Mutations in an antibody Fv against a DUF7716 domain-containing protein

The target is a bacterial DUF7716 domain-containing protein: MRKHQELSLEQIIEQVRVDKLVSDDFCIYGKEDGELRLNSLYWVSAYPDVVEDRDIYPTDVEEQDLQLVYYGEQLIDVLSVALEEKPEASHQDLVEALNYYQQHDSFIKFED

The starting Fv, with each chain numbered sequentially, is: VH: QVQLVQSGAEVKKPGASVKVSCKAFGYTFTKYPIHWVRQAPGQGLEWVGWIHPDVGATNYAQKFQGRVTMTRDTSISTAYMELSRLRSDDTAVYYCARYSYLLRALDIWGQGTMVTVSS VL: DIQMTQSPSSVSASVGDRVTIACRASESIDNRLNWYQQRPGKAPQLLIYAASILRSGVPSRFSGSGSGTDFTLTINSLQPEDFATYYCQQSTFYLITFGGGTKLEIK

Predicted starting complex, target first:
């Protein structure tokens, strides 16, 4: 996923789903600390640095006053587990999985 | 204090099975994958596999496919590795380690569990 | 699968020396290379991640460099506590590969 750009959550999900050689060298950042939504916009940037037990956000993230939403590897892990359970999962199903993980610190279990 | 505490040393005969435990303290157990790494006496580190504790999703090194099973009990924040049909070259120290998504590395290691397989 | 080749397998050095340890990946891994230190009888400990970033609390005499396939761990002004075995590791969570290790012994 190319860094230093703004993408909708739908675009992020689609890039992860279709790219079998998934790059995990990104994080997504946002202004909202609430529920993730398909049509909301997120900033794609680098991983934070760690200095003396504190995360230091990339300069472009700090200048926009954004907050970490997902580490790239974590986002890919959540989506991969969801798609293994439900290969036909819709974009909305996958957003539900991402929100469930943040709320419950666990992967969603889709109903039949 | 973030730590992983493993079960005690085991002595087994060839053909038996062993189950090693790894209990997590001081962090949310279900948020981080647990990796298992072994080290035969005088040898290097060898990756065995990982489990994501939440749903129990696993991935095993090809060498261990069919002999290793990784499980967990989230109610007690504990991961398990079971190795079956043991042979003498399975003698090793078995480590559990937490994978940090921030660092992309194994940032916290258990103390290790010595498994000795001898006739 | 990605193979990690580490050299030398052992090195003898004195306190105050500068030591360099090499790690080579069989294909490009960008900067996804970690270094671990293992003191005798102890579990490994994370030393460096992302090829060059020191873990909090690691002394500045340690440094890592490289990207792609060729990586280096350097210890400047070796101290008694640095005599240990060092492992490089390719850092994808779904496929983990360690180098063979480099044992650093006191001369």
């Amino acid at each position: 996923m190319r860094k230093h750009q703004e993408l909708s959550l739908e675009q992020i999900i689609e890039q992860v789903r279709v790219d079998k050689l998934v790059s995990d060298d990104f994080c997504i950042y946002g202004k909202e600390d609430g529920e993730l939504r398909l049509n909301s916009l997120y900033w794609v940037s680098a991983y934070p640095d760690v200095v003396e037990d504190r995360d230091i956000y990339p300069t472009d993230v700090e200048e926009q006053d954004l907050q970490l939403v997902y580490y790239g590897e974590q986002l890919i892990d959540v989506l991969s587990v969801a798609l293994e359970e439900k290969p036909e999962a819709s974009h909305q199903d996958l957003v539900e999985a991402l929100n469930y993980y943040q709320q419950h610190d666990s992967f969603i279990k889709f109903e039949d | 204090q973030v730590q992983l505490v493993q079960s005690g040393a085991e002595v087994k005969k060839p053909g038996a099975s062993v189950k090693v435990s790894c209990k997590a303290f001081g962090y949310t157990f279900t948020k981080y994958p647990i990796h298992w790494v072994r080290q035969a006496p005088g040898q290097g580190l060898e990756w065995v596999g990982w489990i994501h504790p939440d749903v129990g999703a696993t991935n095993y090194a090809q060498k261990f496919q069919g002999r290793v099973t990784m499980t967990r009990d989230t109610s007690i924040s504990t991961a398990y590795m079971e190795l079956s049909r043991l042979r003498s070259d399975d003698t090793a120290v078995y480590y559990c380690a937490r994978y940090s998504y921030l660092l992309r590395a194994l940032d916290i290691w258990g103390q290790g569990t010595m498994v000795t397989v001898s006739s | 699968d990605i193979q990690m080749t580490q050299s030398p397998s052992s090195v003898s050095a004195s306190v105050g020396d500068r030591v360099t340890i090499a790690c080579r990946a069989s294909e490009s891994i960008d900067n996804r290379l970690n270094w671990y230190q293992q003191r005798p009888g102890k579990a490994p400990q994370l030393l460096i991640y992302a090829a060059s970033i020191l873990r909090s609390g690691v002394p500045s005499r340690f440094s890592g460099s490289g990207s792609g396939t060729d990586f280096t761990l350097t210890i400047n002004s070796l101290q008694p506590e640095d005599f240990a075995t060092y492992y490089c590791q390719q850092s994808t969570f779904y496929l983990i590969t360690f180098g063979g290790g480099t044992k650093l012994e006191i001369k």

All the structures and effects on binding described here are computed predictions, and none has been measured in a laboratory.

1. What do you predict heavy-chain D54S does to target engagement? Probably stronger engagement. In CDR-H2, the aspartate rests against target S106 and F107 and hydrogen bonds to the backbone of F107, and serine does the same. Elsewhere, heavy-chain V55 gains contact with target V81, and light-chain F93 with target D24. A reasonable inference is that serine does the same job with less bulk and without bringing a negative charge near target D105. This variant becomes the parent, the design on which the next mutation is made and against which it is judged.

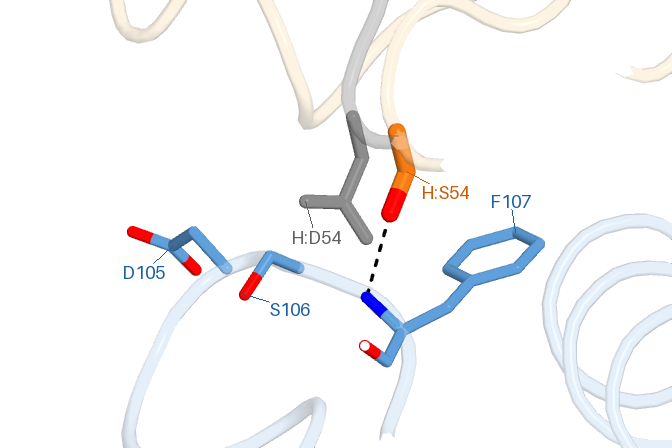
Heavy-chain D54S beside target D105, S106 and F107, with the old side chain in gray, the new one in orange and target residues in blue. These views use one predicted model apiece and draw its polar contacts as dashes; the discussion ignores those that don't recur across predictions.

2. If light-chain Y94F is made, would you call the result a stronger or weaker binder? Much weaker, by prediction. The CDR-L3 tyrosine only grazes target I76 and S80, yet with phenylalanine the Fv cannot be placed reliably on the target. The mutation removes just a hydroxyl, which may mean that a polar group matters here, but such faint contacts do not explain so large a drop. The parent keeps its tyrosine.

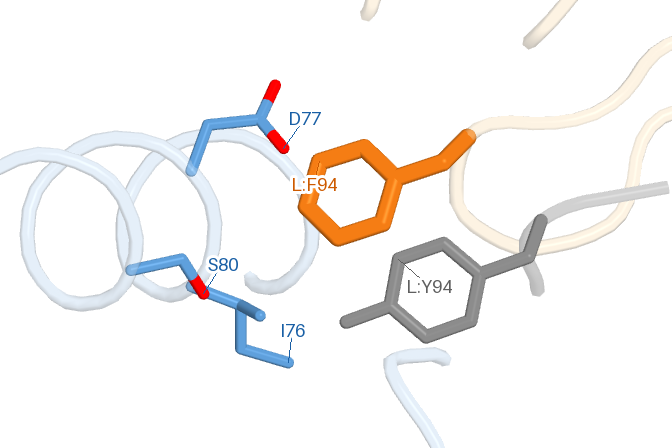
Light-chain Y94F with target I76, D77 and S80.

3. Briefly, what does heavy-chain L103Y do to binding? It has essentially no predicted effect. This CDR-H3 leucine lies at the edge of contact with target V50, and the larger tyrosine settles against that valine. The closer fit brings no clear advantage, suggesting that there is little to gain from extra bulk here. The mutation is not carried forward.

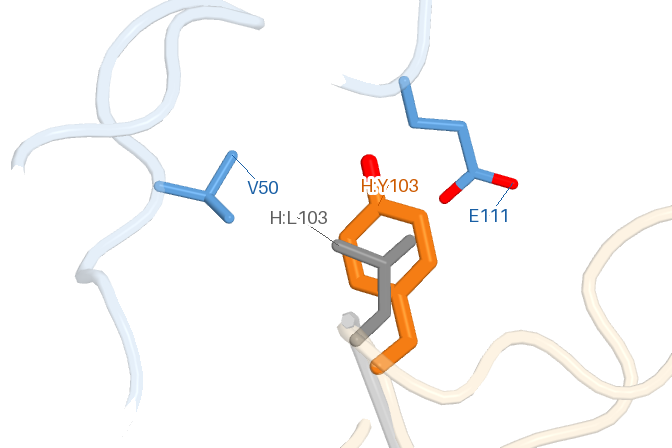
Heavy-chain L103Y with target V50 and E111.

4. What is heavy-chain R104N likely to do to binding? Likely diminish it greatly. In the parent, this CDR-H3 arginine forms a salt bridge with target D25 and lies against target Y47. With asparagine, no dependable model of the complex emerges. A short, neutral amide cannot form a salt bridge and offers an aromatic ring less surface, so the loss of charge and reach is a plausible cause. The arginine stays.

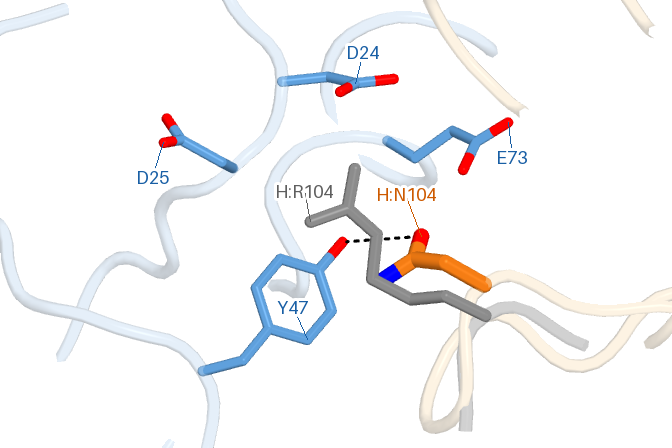
Heavy-chain R104N with target D24, D25, Y47 and E73.

5. Is binding to the target worse or better with light-chain F93W? Worse, according to the prediction. The CDR-L3 phenylalanine touches target D24 and I76, whereas tryptophan leans on target E73 instead. Heavy-chain V55 and Y101 also lose their packing against target V81 and D77, respectively, and light-chain S56 loses a hydrogen bond to target D53. Such scattered losses suggest that making room for the larger ring shifts the Fv on the target. The parent is unchanged.

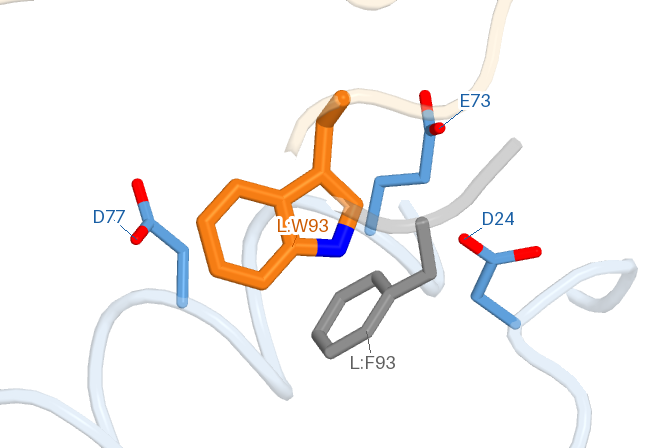
Light-chain F93W near target D24, E73 and D77, with the old binder superimposed on the new pose.

6. Could heavy-chain L102M cost the binder some of its grip on the target? Yes, the predicted grip loosens. This CDR-H3 leucine nestles against target P48, V50 and Y71, and methionine retains V50 and Y71. Contacts also disappear between heavy-chain T28 and target D105, heavy-chain V55 and target V81, and light-chain S56 and target D53. Methionine may give up the fit of the branched leucine without supplying any new interaction in return. The variant is set aside.

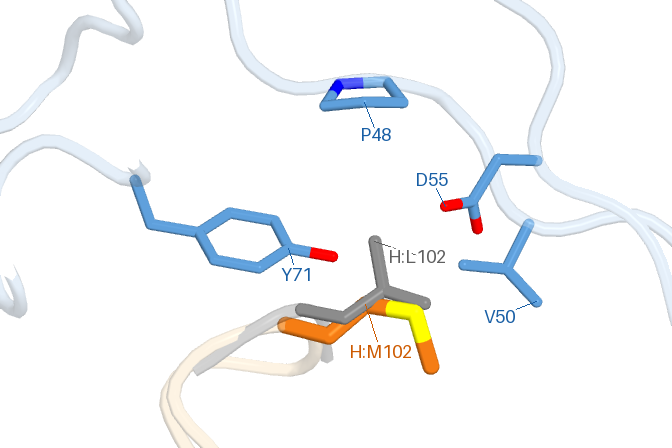
Heavy-chain L102M with target P48, V50, D55 and Y71.

7. What consequence do you predict for target engagement from light-chain Y94H? Probably stronger engagement. Where tyrosine only skims target I76 and S80, histidine sits against target E73 and hydrogen bonds to target D77. Heavy-chain S54 also gains a hydrogen bond to target S106. Taken with the phenylalanine result, this suggests that the acidic helix favors a compact ring with a well-placed hydrogen bond donor. This variant is the new parent.

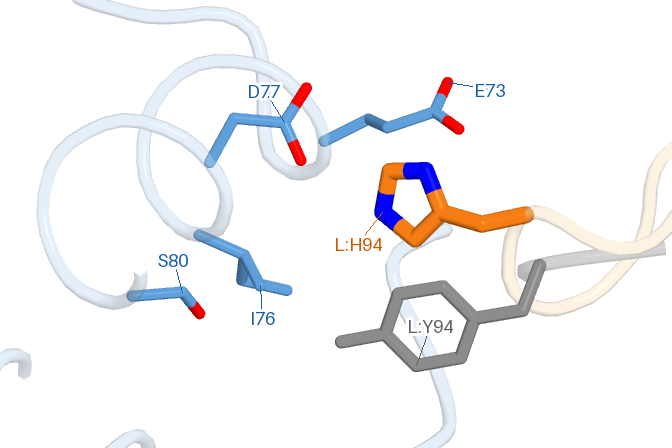
Light-chain Y94H with target E73, I76, D77 and S80.

8. With light-chain I53K, would you call the Fv a stronger or weaker binder? Stronger, as modelled. The CDR-L2 isoleucine scarcely reaches target D49 and V50, while lysine forms a salt bridge with D49. A long, positively charged side chain suits a carboxylate better than a hydrocarbon does, and that gain appears to outweigh the loss of the hydrogen bond between heavy-chain S54 and target S106. The lysine is carried forward into the parent.

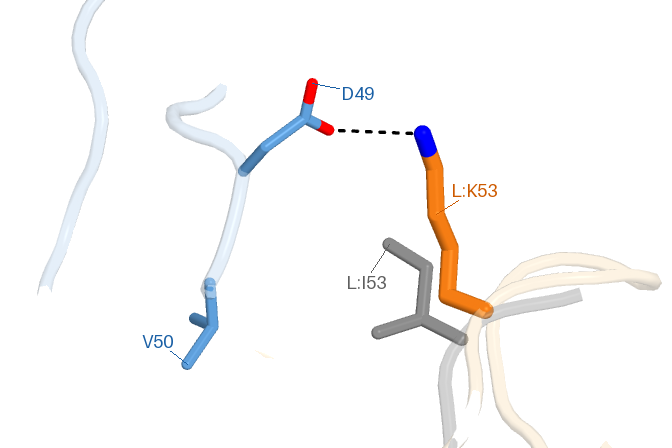
Light-chain I53K with target D49 and V50.

9. In brief, how does heavy-chain Y101N affect binding? It is predicted to impair it severely. This CDR-H3 tyrosine lies across target Y71, E73, Q74 and D77 and hydrogen bonds to D77. Asparagine touches only Y71. Farther off, heavy-chain T28 loses contact with target D105, heavy-chain K31 loses its backbone hydrogen bond to the target's own Y101, and light-chain H94 loses its bond to target D77. The large ring therefore seems both to cover the helix and to steady the neighboring loops. The parent retains it.

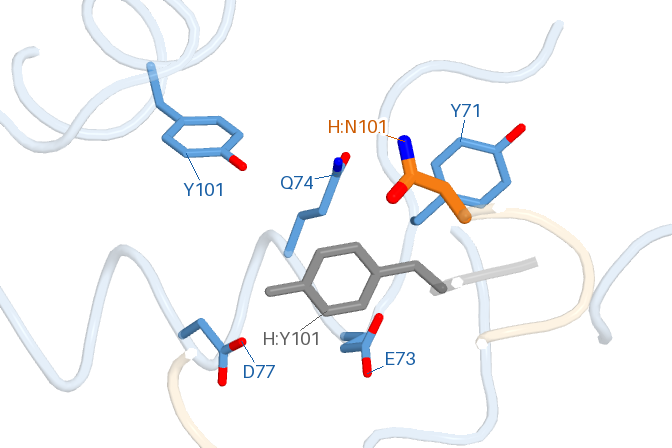
Heavy-chain Y101N with target Y71, E73, Q74, D77 and Y101.

10. What is light-chain F93N likely to do to binding? Likely little or nothing. In the current parent, phenylalanine makes only glancing contact with target D24 and E73, and asparagine has no consistent partner on the target. Together with the tryptophan result, this implies that the position contributes little and tolerates shrinking better than enlargement. The parent stays as it is.

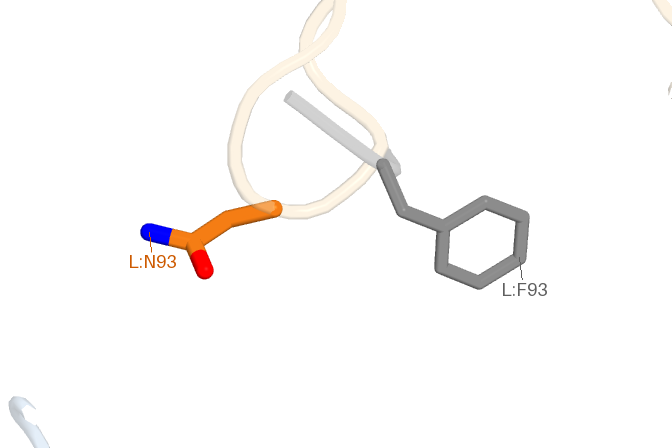
Light-chain F93N, with the old binder superimposed on the new pose and no target residue near enough to be drawn.

11. Is binding worse or better with heavy-chain L102Q and light-chain Y49L together? Better, in the prediction. Heavy-chain Q102 gives up the leucine's contact with target P48, keeps V50 and Y71, and adds D55, hydrogen bonding both to D55 and to the backbone of target D53. In the light-chain framework, Y49 brushes target V50, while L49 makes no lasting contact. Heavy-chain L103 and R104 gain packing against target V50 and E73, respectively. On the other hand, light-chain D30 comes close to the like-charged target D25, and light-chain S56 loses its hydrogen bond to target D53. The glutamine's amide offers an attractive explanation, but neither mutation is tested alone, so the credit belongs to the pair. Both enter the parent.

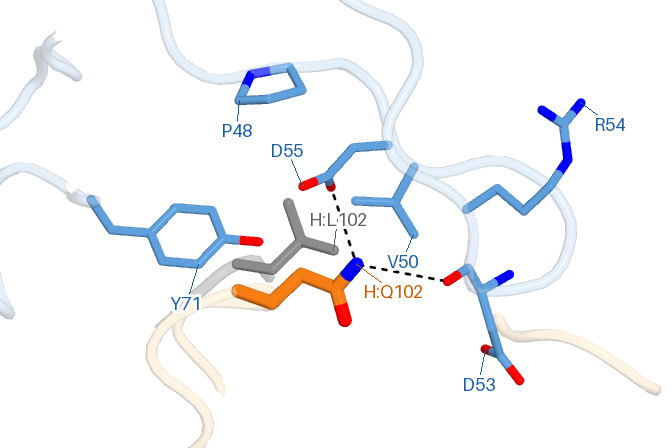
Heavy-chain L102Q with target P48, V50, D53, R54, D55 and Y71.

12. Could light-chain S56R cost the binder some of its grip? No, the computed grip stays about as before. The CDR-L2 serine touches target E52, and arginine extends that contact to target D53. Light-chain R55 gains a salt bridge with target D53, but light-chain H94 loses its hydrogen bond to target D77. The gains and the loss may cancel, and added positive charge is evidently no guarantee of improvement, even beside an acidic loop. The serine remains.

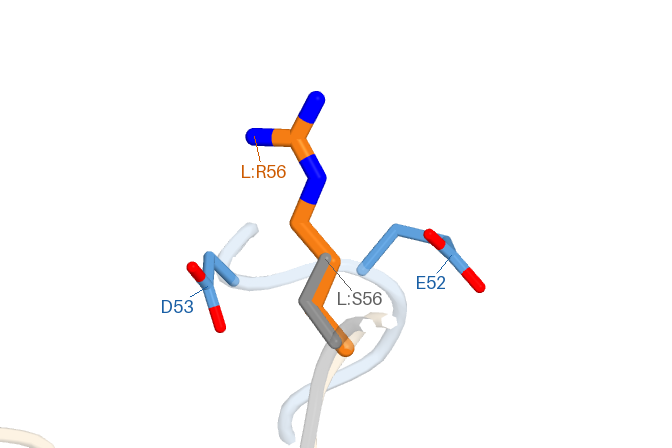
Light-chain S56R with target E52 and D53.

13. What do you predict for target engagement when heavy-chain L103R is combined with light-chain K53N? Probably weaker engagement. Heavy-chain R103 trades the leucine's packing against target V50 for a salt bridge with target D53. Light-chain N53 lacks the lysine's salt bridge to target D49 and only grazes D49 and V50, while light-chain L49 comes into contact with that valine. Variant 8 makes the missing lysine a reasonable suspect, although the effects of these mutations cannot be separated. Neither is kept.

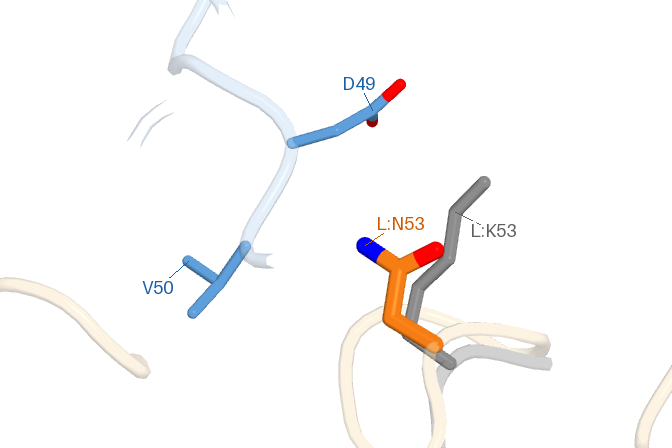
Light-chain K53N with target D49 and V50.

14. If heavy-chain Y101S is made, is the result a stronger or weaker binder? It is expected to be far weaker. The parent's tyrosine covers target E73, Q74 and D77 and hydrogen bonds to D77, whereas the serine variant has no trustworthy bound arrangement. Serine also carries a hydroxyl, but it presumably cannot hold that group far enough out or replace the broad face of the ring. The tyrosine stays.

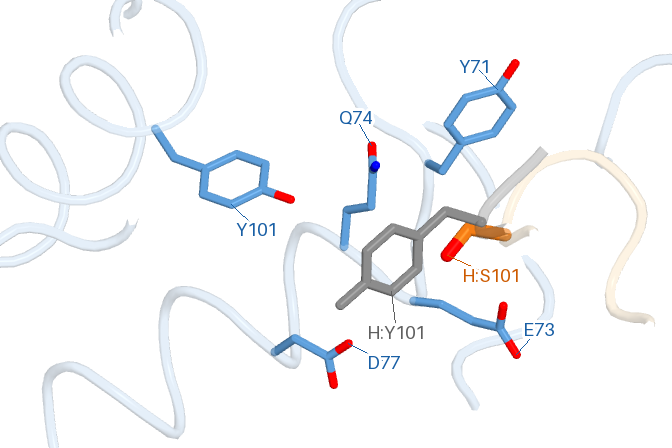
Heavy-chain Y101S with target Y71, E73, Q74, D77 and Y101.

15. Briefly, what does heavy-chain R104Y mean for binding? A large predicted loss. Arginine pairs with target D25 and rests against target Y47 and E73, and tyrosine preserves only the Y47 contact. Heavy-chain Q102 also loses its hydrogen bond to the backbone of target D53. Since a small neutral residue and a large one both fare badly here, the positive charge is probably what neither can replace. The parent keeps the arginine.

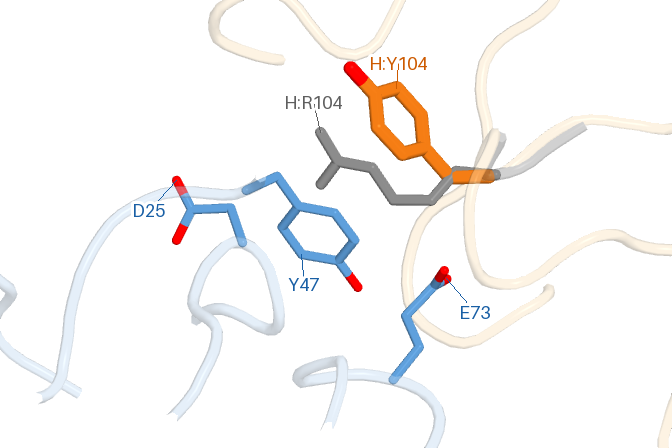
Heavy-chain R104Y with target D25, Y47 and E73.

16. What are heavy-chain Y101Q and light-chain R32Y together likely to do to binding? Likely diminish it sharply. In the parent, heavy-chain Y101 spans target E73, Q74 and D77 with a hydrogen bond to D77, and light-chain R32, in CDR-L1, forms salt bridges with target D24 and E73. The variant's position on the target is too uncertain for new contacts to be read. Earlier replacements of heavy-chain Y101 suggest that its loss could be enough, so the cost of the light-chain mutation remains unknown. Neither is adopted.

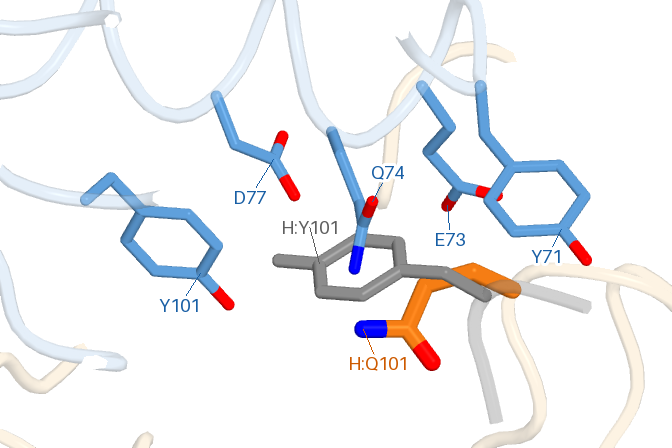
Heavy-chain Y101Q with target Y71, E73, Q74, D77 and Y101.

The best design in the series is variant 11, which carries heavy-chain D54S and L102Q with light-chain Y49L, I53K and Y94H. Its interface is modelled with confidence, and it is predicted to bind far better than the starting Fv.

Its sequence is: VH: QVQLVQSGAEVKKPGASVKVSCKAFGYTFTKYPIHWVRQAPGQGLEWVGWIHPSVGATNYAQKFQGRVTMTRDTSISTAYMELSRLRSDDTAVYYCARYSYQLRALDIWGQGTMVTVSS VL: DIQMTQSPSSVSASVGDRVTIACRASESIDNRLNWYQQRPGKAPQLLILAASKLRSGVPSRFSGSGSGTDFTLTINSLQPEDFATYYCQQSTFHLITFGGGTKLEIK

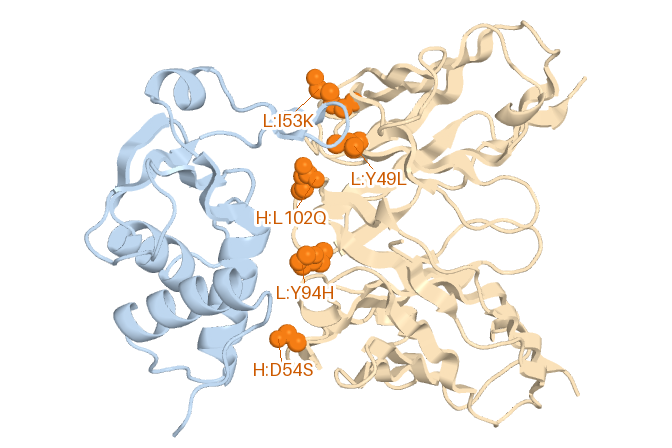
The whole final complex, with the target in pale blue, the binder in pale orange and the side chains that differ from the start as orange spheres.

On this acidic surface, the predictions favor positive charges and hydrogen bond donors that reach specific partners. The clearest requirements lie in CDR-H3: heavy-chain Y101 lays a hydroxyl-bearing ring across target E73, Q74 and D77, and heavy-chain R104 extends a positive charge to target D25. Around them, the predictions favor a lysine at light-chain 53 for target D49, a histidine at light-chain 94 for target D77, and a small, neutral serine at heavy-chain 54 beside target S106 and F107. Glutamine at heavy-chain 102, bonding to target D53 and D55, is favored in combination with light-chain L49.

The modelled interface also rests on residues that are not varied individually. Heavy-chain T30 and K31 hold target D105, heavy-chain H52 and V55 lie against target F107, heavy-chain Y99 bonds to target E73, and light-chain R32 pairs with target D24 and E73.

The predictions argue against shrinking heavy-chain Y101, neutralizing heavy-chain R104, or placing phenylalanine at light-chain 94, tryptophan at light-chain 93 or methionine at heavy-chain 102. They show no clear reward for a larger residue such as tyrosine at heavy-chain 103 or for extra charge at light-chain 56, and they disfavor a salt bridge to target D53 gained at the expense of the one to target D49.